User: Which surface of this gammaproteobacterial Knr4/Smi1-like domain-containing protein does my 82-residue minibinder cover?

Target: MSEAALARVERWYGAALAAPLRAFVLAHGGREIGAVRLYPADEIVERNETYETRDYCPGYLTVGDDGGGRAVVVHAALTPPTVFVVGHGSMSKADFVAVGSGLQAWIEGGCAVD

Starting binder: SGKPPKPADIEGLLARVEKVYPMASPNGQNMLKMIAMRIAEGQIEKAIKLTEALIEIARNKGDDPAYIAALEELLKQLKAAN

Structure prediction before any mutation:
């Protein structure tokens, strides 16, 4: 189920996601941790199309949100990707705020967004 | 489905966005600009999705009920025009 959904994300995206990001989505998609809701693989395409991530910040993927208007975004190809937040109405790299140096450390720290 | 909305429907929808705009936070205003752009381009389904997301955010934040009601009315009119 999750593997097939993730394959659809990669097909939509046009490239394989980096291994840390694939593992993160498989392990944590659908969870709410702290203020953050992490998207299950089968919601990623629809959410990224809604916020137009590919158009505003090419190379990045929205993997969750804080429920308060900020997207959680990571570069789809980096190992490890820095975890950023950005307002849904911006989606511009110029407005990214780093909240984690990598997905594993970020999740272990409770998905902090401050 | 797939048929572009009439020009009068687009103008009415944009007027509704303009009415809600001053009630929104700065991020909400940026999202309303995205919504207006999609309406102007005739991409009503995309405007619907963005408006639903904005309502979700407004409810989660406990925003002013008058603002939420105005967003819900916009959503209703977008769906009627789709």
């Amino acid at each position: 189920m999750s593997e097939a959904a993730l394959a659809r994300v990669e097909r939509w995206y046009g490239a394989a996601l980096a291994a840390p990001l694939r593992a993160f989505v498989l392990a944590h998609g659908g969870r709410e941790i702290g203020a953050v809701r992490l998207y299950p693989a089968d919601e990623i395409v629809e959410r990224n199309e809604t916020y137009e991530t590919r158009d505003y910040c090419p190379g990045y993927l929205t993997v969750g949100d804080d429920g308060g208007g900020r997207a959680v975004v990571v570069h789809a190809a980096l190992t490890p990707p820095t975890v950023f937040v950005v307002g849904h109405g911006s989606m511009s790299k110029a407005d990214f705020v780093a909240v984690g140096s990598g997905l594993q450390a970020w999740i272990e720290g409770g998905c902090a967004v401050d | 489905s797939g048929k572009p909305p009439k020009p009068a429907d687009i103008e009415g929808l944009l007027a509704r966005v303009e009415k809600v705009y001053p009630m929104a936070s700065p991020n909400g205003q940026n999202m309303l600009k995205m919504i207006a752009m999609r309406i102007a381009e005739g991409q009503i389904e995309k405007a619907i999705k963005l408006t639903e997301a904005l309502i979700e955010i407004a409810r989660n934040k406990g925003d002013d009920p008058a603002y939420i009601a105005a967003l819900e009315e916009l959503l209703k009119q977008l769906k009627a025009a789709n």

Advisor: Its second and third helices cover a helical patch around the target's Arg47, Tyr51 and Glu52, plus loops around Gly68 and Gly89. All structures and binding outcomes here are model predictions, not measurements.

User: The first candidate has L50S and E56P in helix 3. Leu50 rests against the target's Thr50, and Glu56 forms salt bridges with its Arg37 and Arg47. What happens?

Advisor: The pair is predicted to destabilize the complex greatly, leaving no reliable pose. Proline removes the charge and may distort the helix, while serine offers less packing surface.

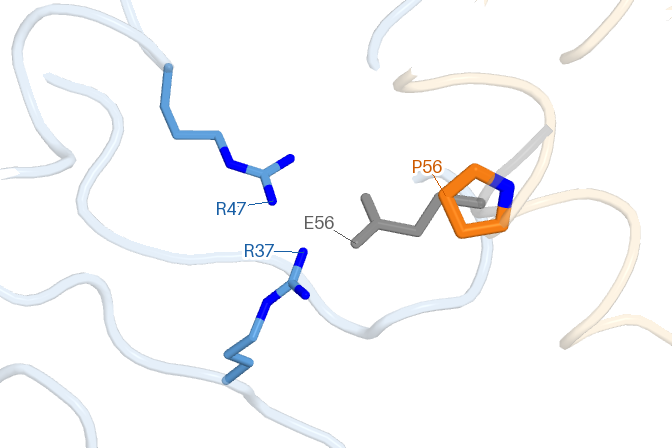
E56P overlaid on the parent pose, with the old side chain gray, the new one orange, and target Arg37 and Arg47 blue. The close-ups each come from a single predicted structure, whose polar contacts are dashed; the description keeps to bonds found in a majority of the models.

User: What about R38E and K49E? Arg38, in helix 2, pairs with target Glu52; Lys49, in helix 3, grazes target Glu46 and Thr50.

Advisor: Binding is far less likely, by the model, and the placement is uncertain. The new carboxylates probably repel this acidic patch.

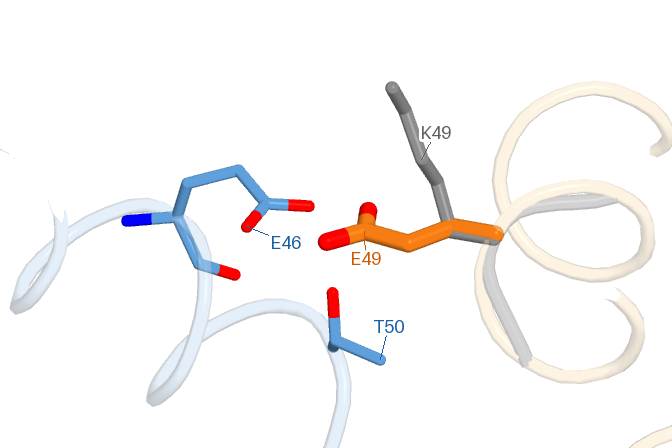
K49E on the parent pose, beside target Glu46 and Thr50.

User: And R38A with I57E? Arg38 bridges to target Glu52, while Ile57, in helix 3, lies against target Gly68 and Gly69.

Advisor: Severe destabilization is predicted, without a dependable pose. Alanine cannot form the bridge, and burying glutamate against glycine backbone may be costly.

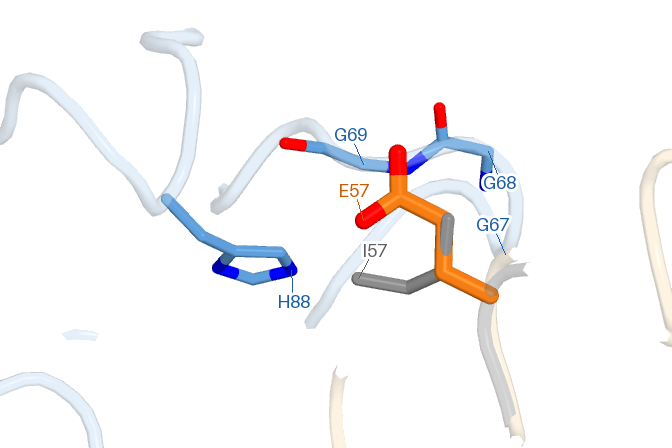
I57E on the parent pose, with target Gly67, Gly68, Gly69 and His88.

User: M31T and E56Y? Met31, in helix 2, contacts target His88, and Glu56 engages the two target arginines.

Advisor: This candidate is much less likely to bind, by the model, which cannot place it confidently. Lost charge pairing, threonine's shorter reach, or both could be responsible.

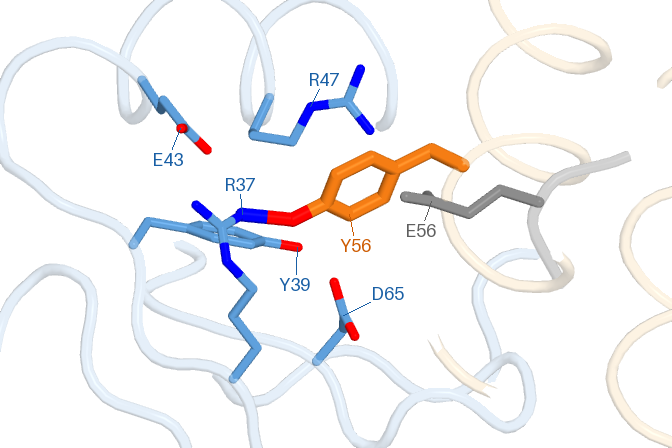
E56Y near target Arg37, Tyr39 and Arg47.

User: How do E56W and I57Q fare, replacing the contacts with the target's arginines and Gly68 loop?

Advisor: They are predicted to destabilize the complex sharply. No clear pose emerges; plausibly, tryptophan cannot replace the acid, and glutamine is too polar for isoleucine's place.

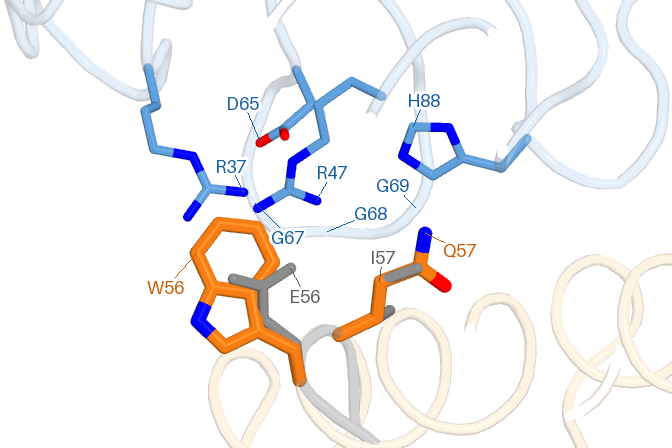
E56W and I57Q on the parent pose, with target Arg37, Arg47 and Gly68.

User: N27H and K61Q? Asn27, in helix 2, hydrogen-bonds to the backbone of target Gly69 and Gly89; Lys61, in helix 3, leans on target Gly68.

Advisor: By the model, binding is less likely. The pose is unresolved, though histidine may fit those loops less comfortably.

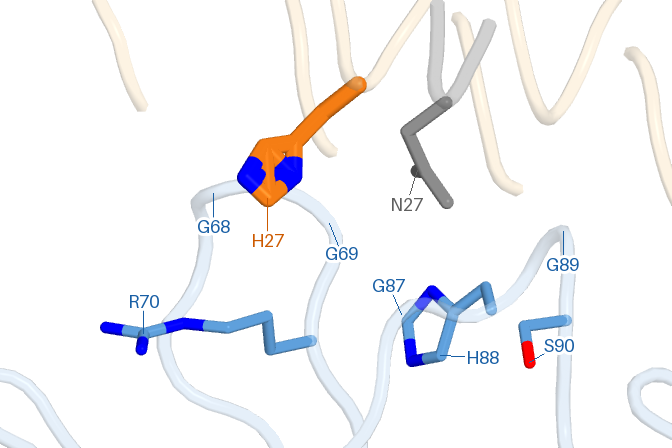
N27H near target Gly69, His88 and Gly89.

User: What if N27R and E56A replace that same asparagine and the glutamate facing the target's arginines?

Advisor: Destabilization is predicted, with no trustworthy placement. Losing the salt bridges is one possible cause, but neither swap is tested alone.

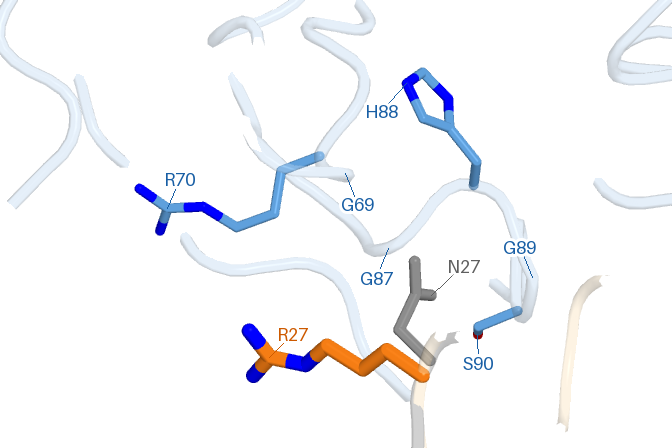
N27R on the parent pose, near target Gly69, Arg70 and Gly89.

User: R38E and E56D change the partners of target Glu52, Arg37 and Arg47. What follows?

Advisor: The model finds binding far less likely and settles on no pose. Binder Glu38 probably repels target Glu52, and aspartate may keep the charge but lack the reach.

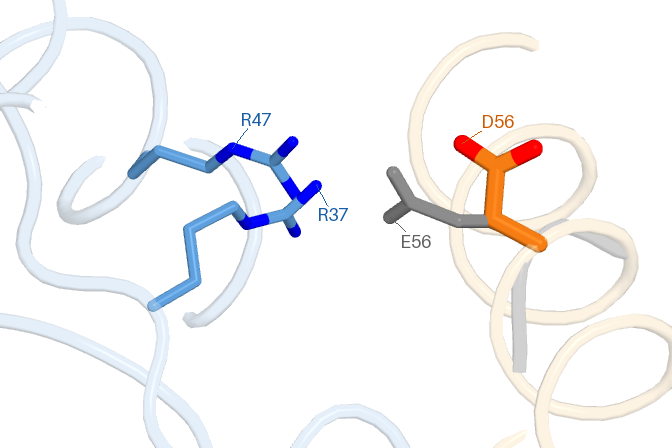
E56D on the parent pose, with target Arg37 and Arg47.

User: And N27Q with K61R, where the old residues touch target Gly69, Gly89 and Gly68?

Advisor: Predicted stability is about unchanged, so the starting design remains the parent sequence. Gln27 only brushes target Gly68, Arg61 packs against it, and Arg38 gains a hydrogen bond to target Tyr56. The asparagine's bonds appear dispensable.

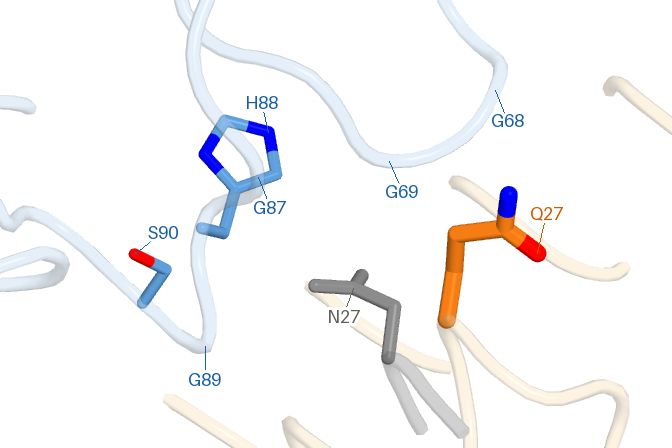
N27Q near target Gly68, Gly69 and Gly89.

User: G28D and L50R? Gly28, in helix 2, has no lasting target contact, and Leu50 sits against target Thr50.

Advisor: These swaps are predicted to stabilize the complex greatly, and both enter the parent sequence. Arg50 forms a salt bridge with target Glu52, packs against target Tyr51 and hydrogen-bonds to its backbone. Arg38 adds a bridge to target Asp55, although Asn27 loses its backbone bonds and Glu56 its bridge to target Arg37. Asp28 makes no steady contact, so arginine's fit to the acidic patch is the likelier explanation, though it is not isolated.

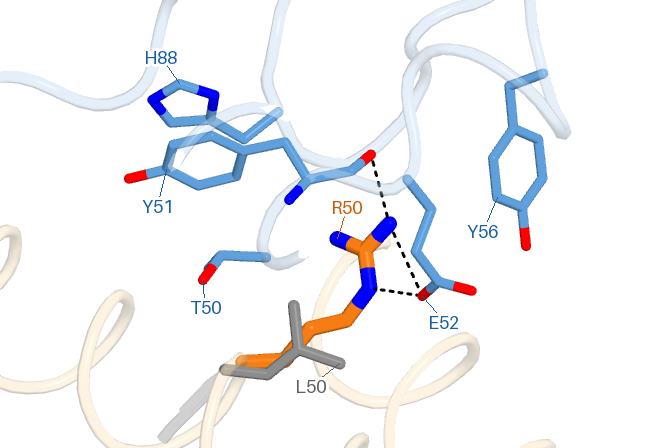
L50R with target Thr50, Tyr51 and Glu52.

User: What about R38Y and I57A? Arg38 now pairs with target Glu52 and Asp55, and Ile57 still covers target Gly68 and Gly69.

Advisor: Binding becomes much less likely, by the model, with no reliable pose. Tyrosine lacks the charge, and alanine probably leaves a gap.

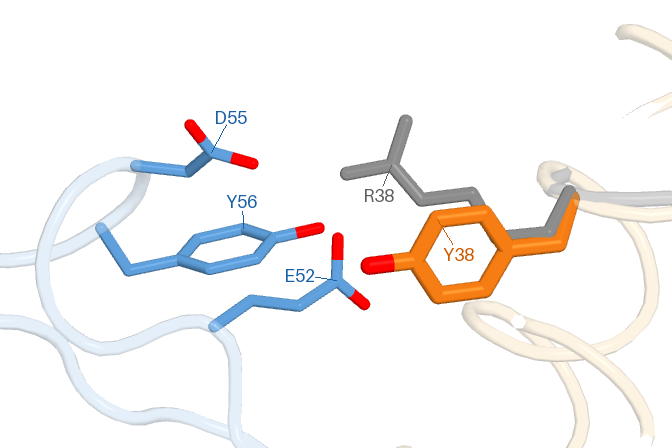
R38Y on the parent pose, with target Glu52, Asp55 and Tyr56.

User: K49N and R50H? Lys49 bridges to target Glu46 and touches its Thr50; Arg50 holds target Tyr51 and Glu52.

Advisor: A large destabilization is predicted. Asn49 keeps the Thr50 contact and His50 hydrogen-bonds to Glu52, but both salt bridges disappear, as does Arg38's bridge to target Asp55. Positive charge seems important here.

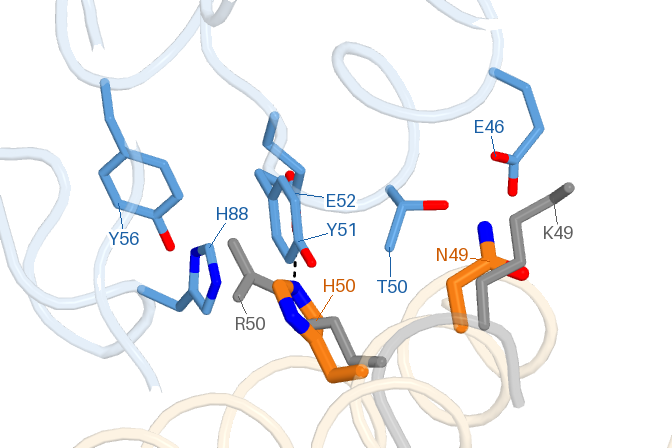
K49N and R50H with target Glu46, Thr50 and Glu52.

User: And N27A with Q43K? Asn27 now just skims target Gly69, and Gln43, in a binder loop, has no regular partner.

Advisor: This candidate is more likely to bind, by the model, and becomes the parent sequence. Neither new residue steadily touches the target, though Lys49 gains a bridge to target Glu49. The contacts leave the gain largely unexplained; extra positive charge may help.

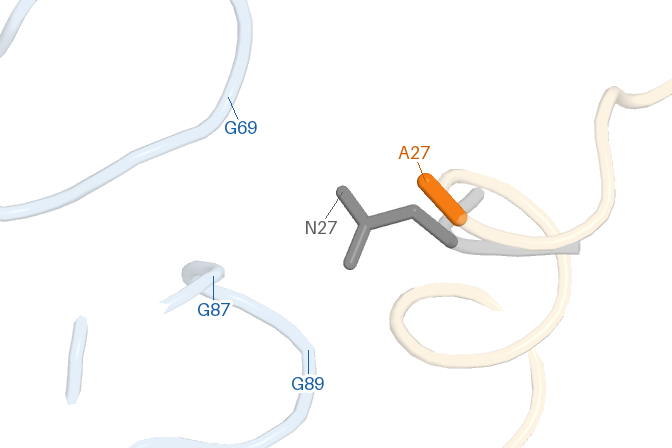
N27A near target Gly69, Gly87 and Gly89.

User: K46R and A53R, both in helix 3? Lys46 pairs with target Glu52 and Asp55, and Ala53 nestles against target Tyr51.

Advisor: They are predicted to destabilize the complex substantially. Arg46 keeps only the Glu52 bridge, and binder Arg38 and Lys49 each lose a bridge. Arg53 presses against target Tyr51 and Arg47, suggesting crowding and charge repulsion.

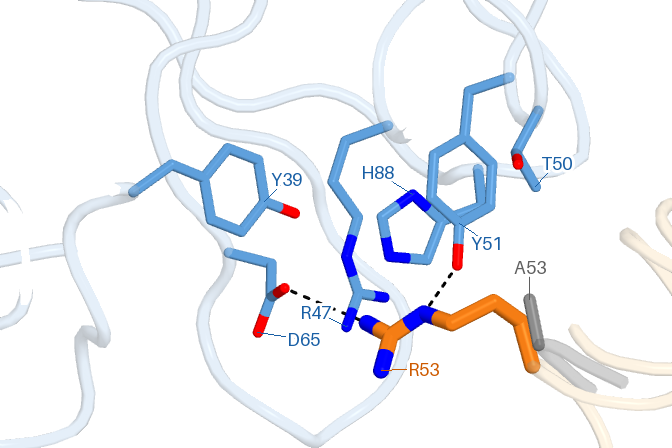
A53R with target Arg47, Thr50 and Tyr51.

User: How about R38I and I57L, where the old residues meet target Glu52 and Asp55, and Gly68 and Gly69, respectively?

Advisor: The model makes binding far less likely and gives no dependable placement. Losing arginine's bridges could suffice, so leucine's own effect is unknown.

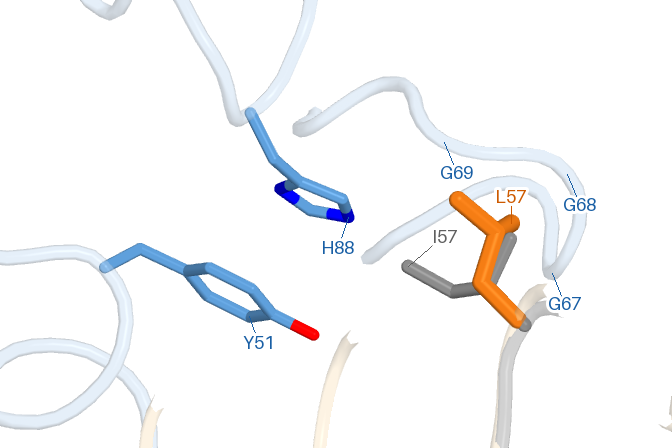
I57L on the parent pose, near target Tyr51, Gly68 and Gly69.

User: M31D and K49T? Met31 covers target His88 and Gly89, while Lys49 engages target Glu49 and Thr50.

Advisor: Strong destabilization is predicted. The binder adopts a different pose, with Asp31 bridging to target Arg37 and Arg47 but close to its Glu43, and Thr49 grazing target Gly67. The new bridges apparently cannot compensate for the original fit.

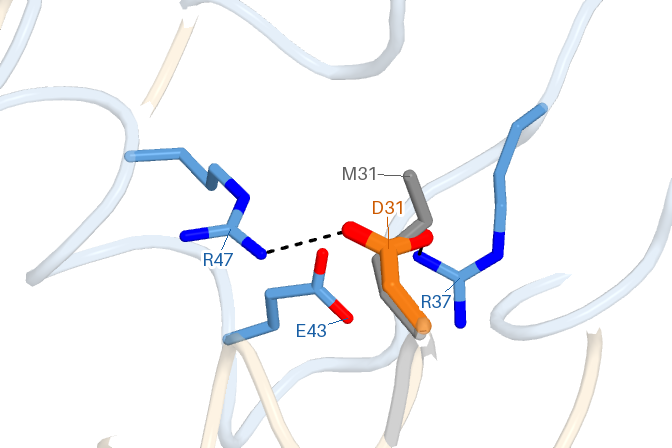
M31D with target Arg37, Glu43 and Arg47, the old binder overlaid on the new pose.

User: What of M37L and K49R? Met37, in helix 2, lightly touches target Tyr56, and Lys49 meets target Glu49 and Thr50.

Advisor: Binding is about equally likely, by the model, so the parent sequence stays. Leu37 remains peripheral, while Arg49 keeps lysine's contacts and adds a bridge to target Glu46. Both swaps largely preserve the chemistry, which may explain the tolerance.

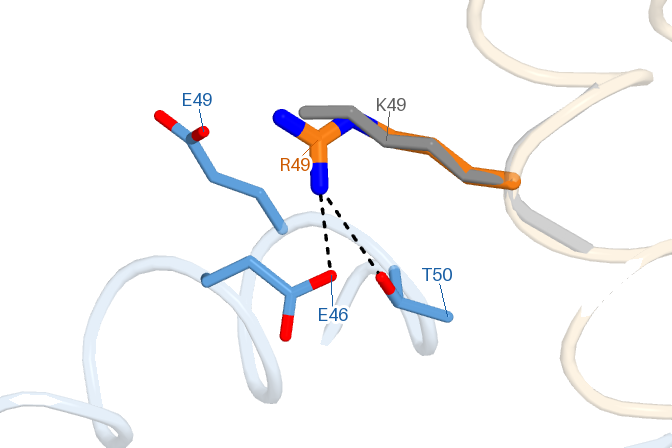
K49R with target Glu46, Glu49 and Thr50.

User: R50N and I57N? Arg50 bonds to target Glu52 and the backbone of its Tyr51 and His88; Ile57 lies on target Gly68 and Gly69.

Advisor: The pair is predicted to destabilize the complex severely, leaving the pose uncertain. Asparagine probably lacks the reach and charge for one site and the nonpolar surface for the other.

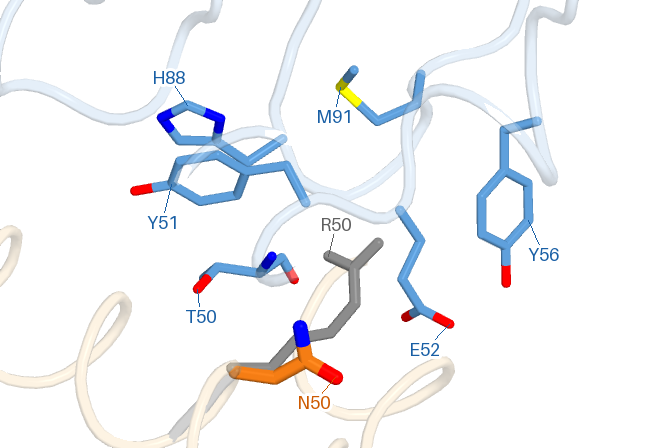
R50N on the parent pose, with target Tyr51, Glu52 and His88.

User: Which design comes out best, and what does this target want?

Advisor: The best carries N27A, G28D, Q43K and L50R, and is far more likely to bind than the start, by the model.

Final binder: SGKPPKPADIEGLLARVEKVYPMASPADQNMLKMIAMRIAEGKIEKAIKRTEALIEIARNKGDDPAYIAALEELLKQLKAAN

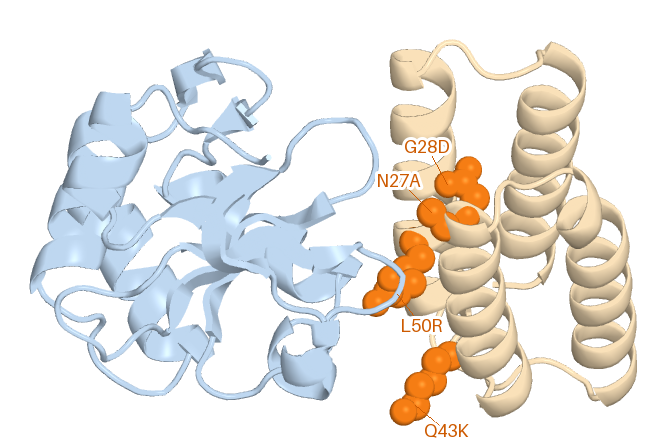
The final complex, with the target pale blue, the binder pale orange and the changed side chains as orange spheres.

The predictions favor long, positive side chains facing the target's Glu49, Glu52 and Asp55: arginine at binder positions 38 and 50, lysine at 46, and either at 49. Beside them, they favor a small Ala53 against target Tyr51 and an acidic Glu56 opposite target Arg47.

Over the target's glycine-containing loops, the favored design keeps nonpolar packing from Met31, Met34 and Ile57, plus Asn60's hydrogen bond to the Gly67 backbone; binder position 27 needs no hydrogen bond. Because the swaps come in pairs, and binder Met34 and Asn60 are never varied, individual preferences remain inferences. The predictions argue against neutralizing or reversing the interface charges, placing a bulky cation beside target Arg47, and making the loop-covering hydrophobic residues small or polar.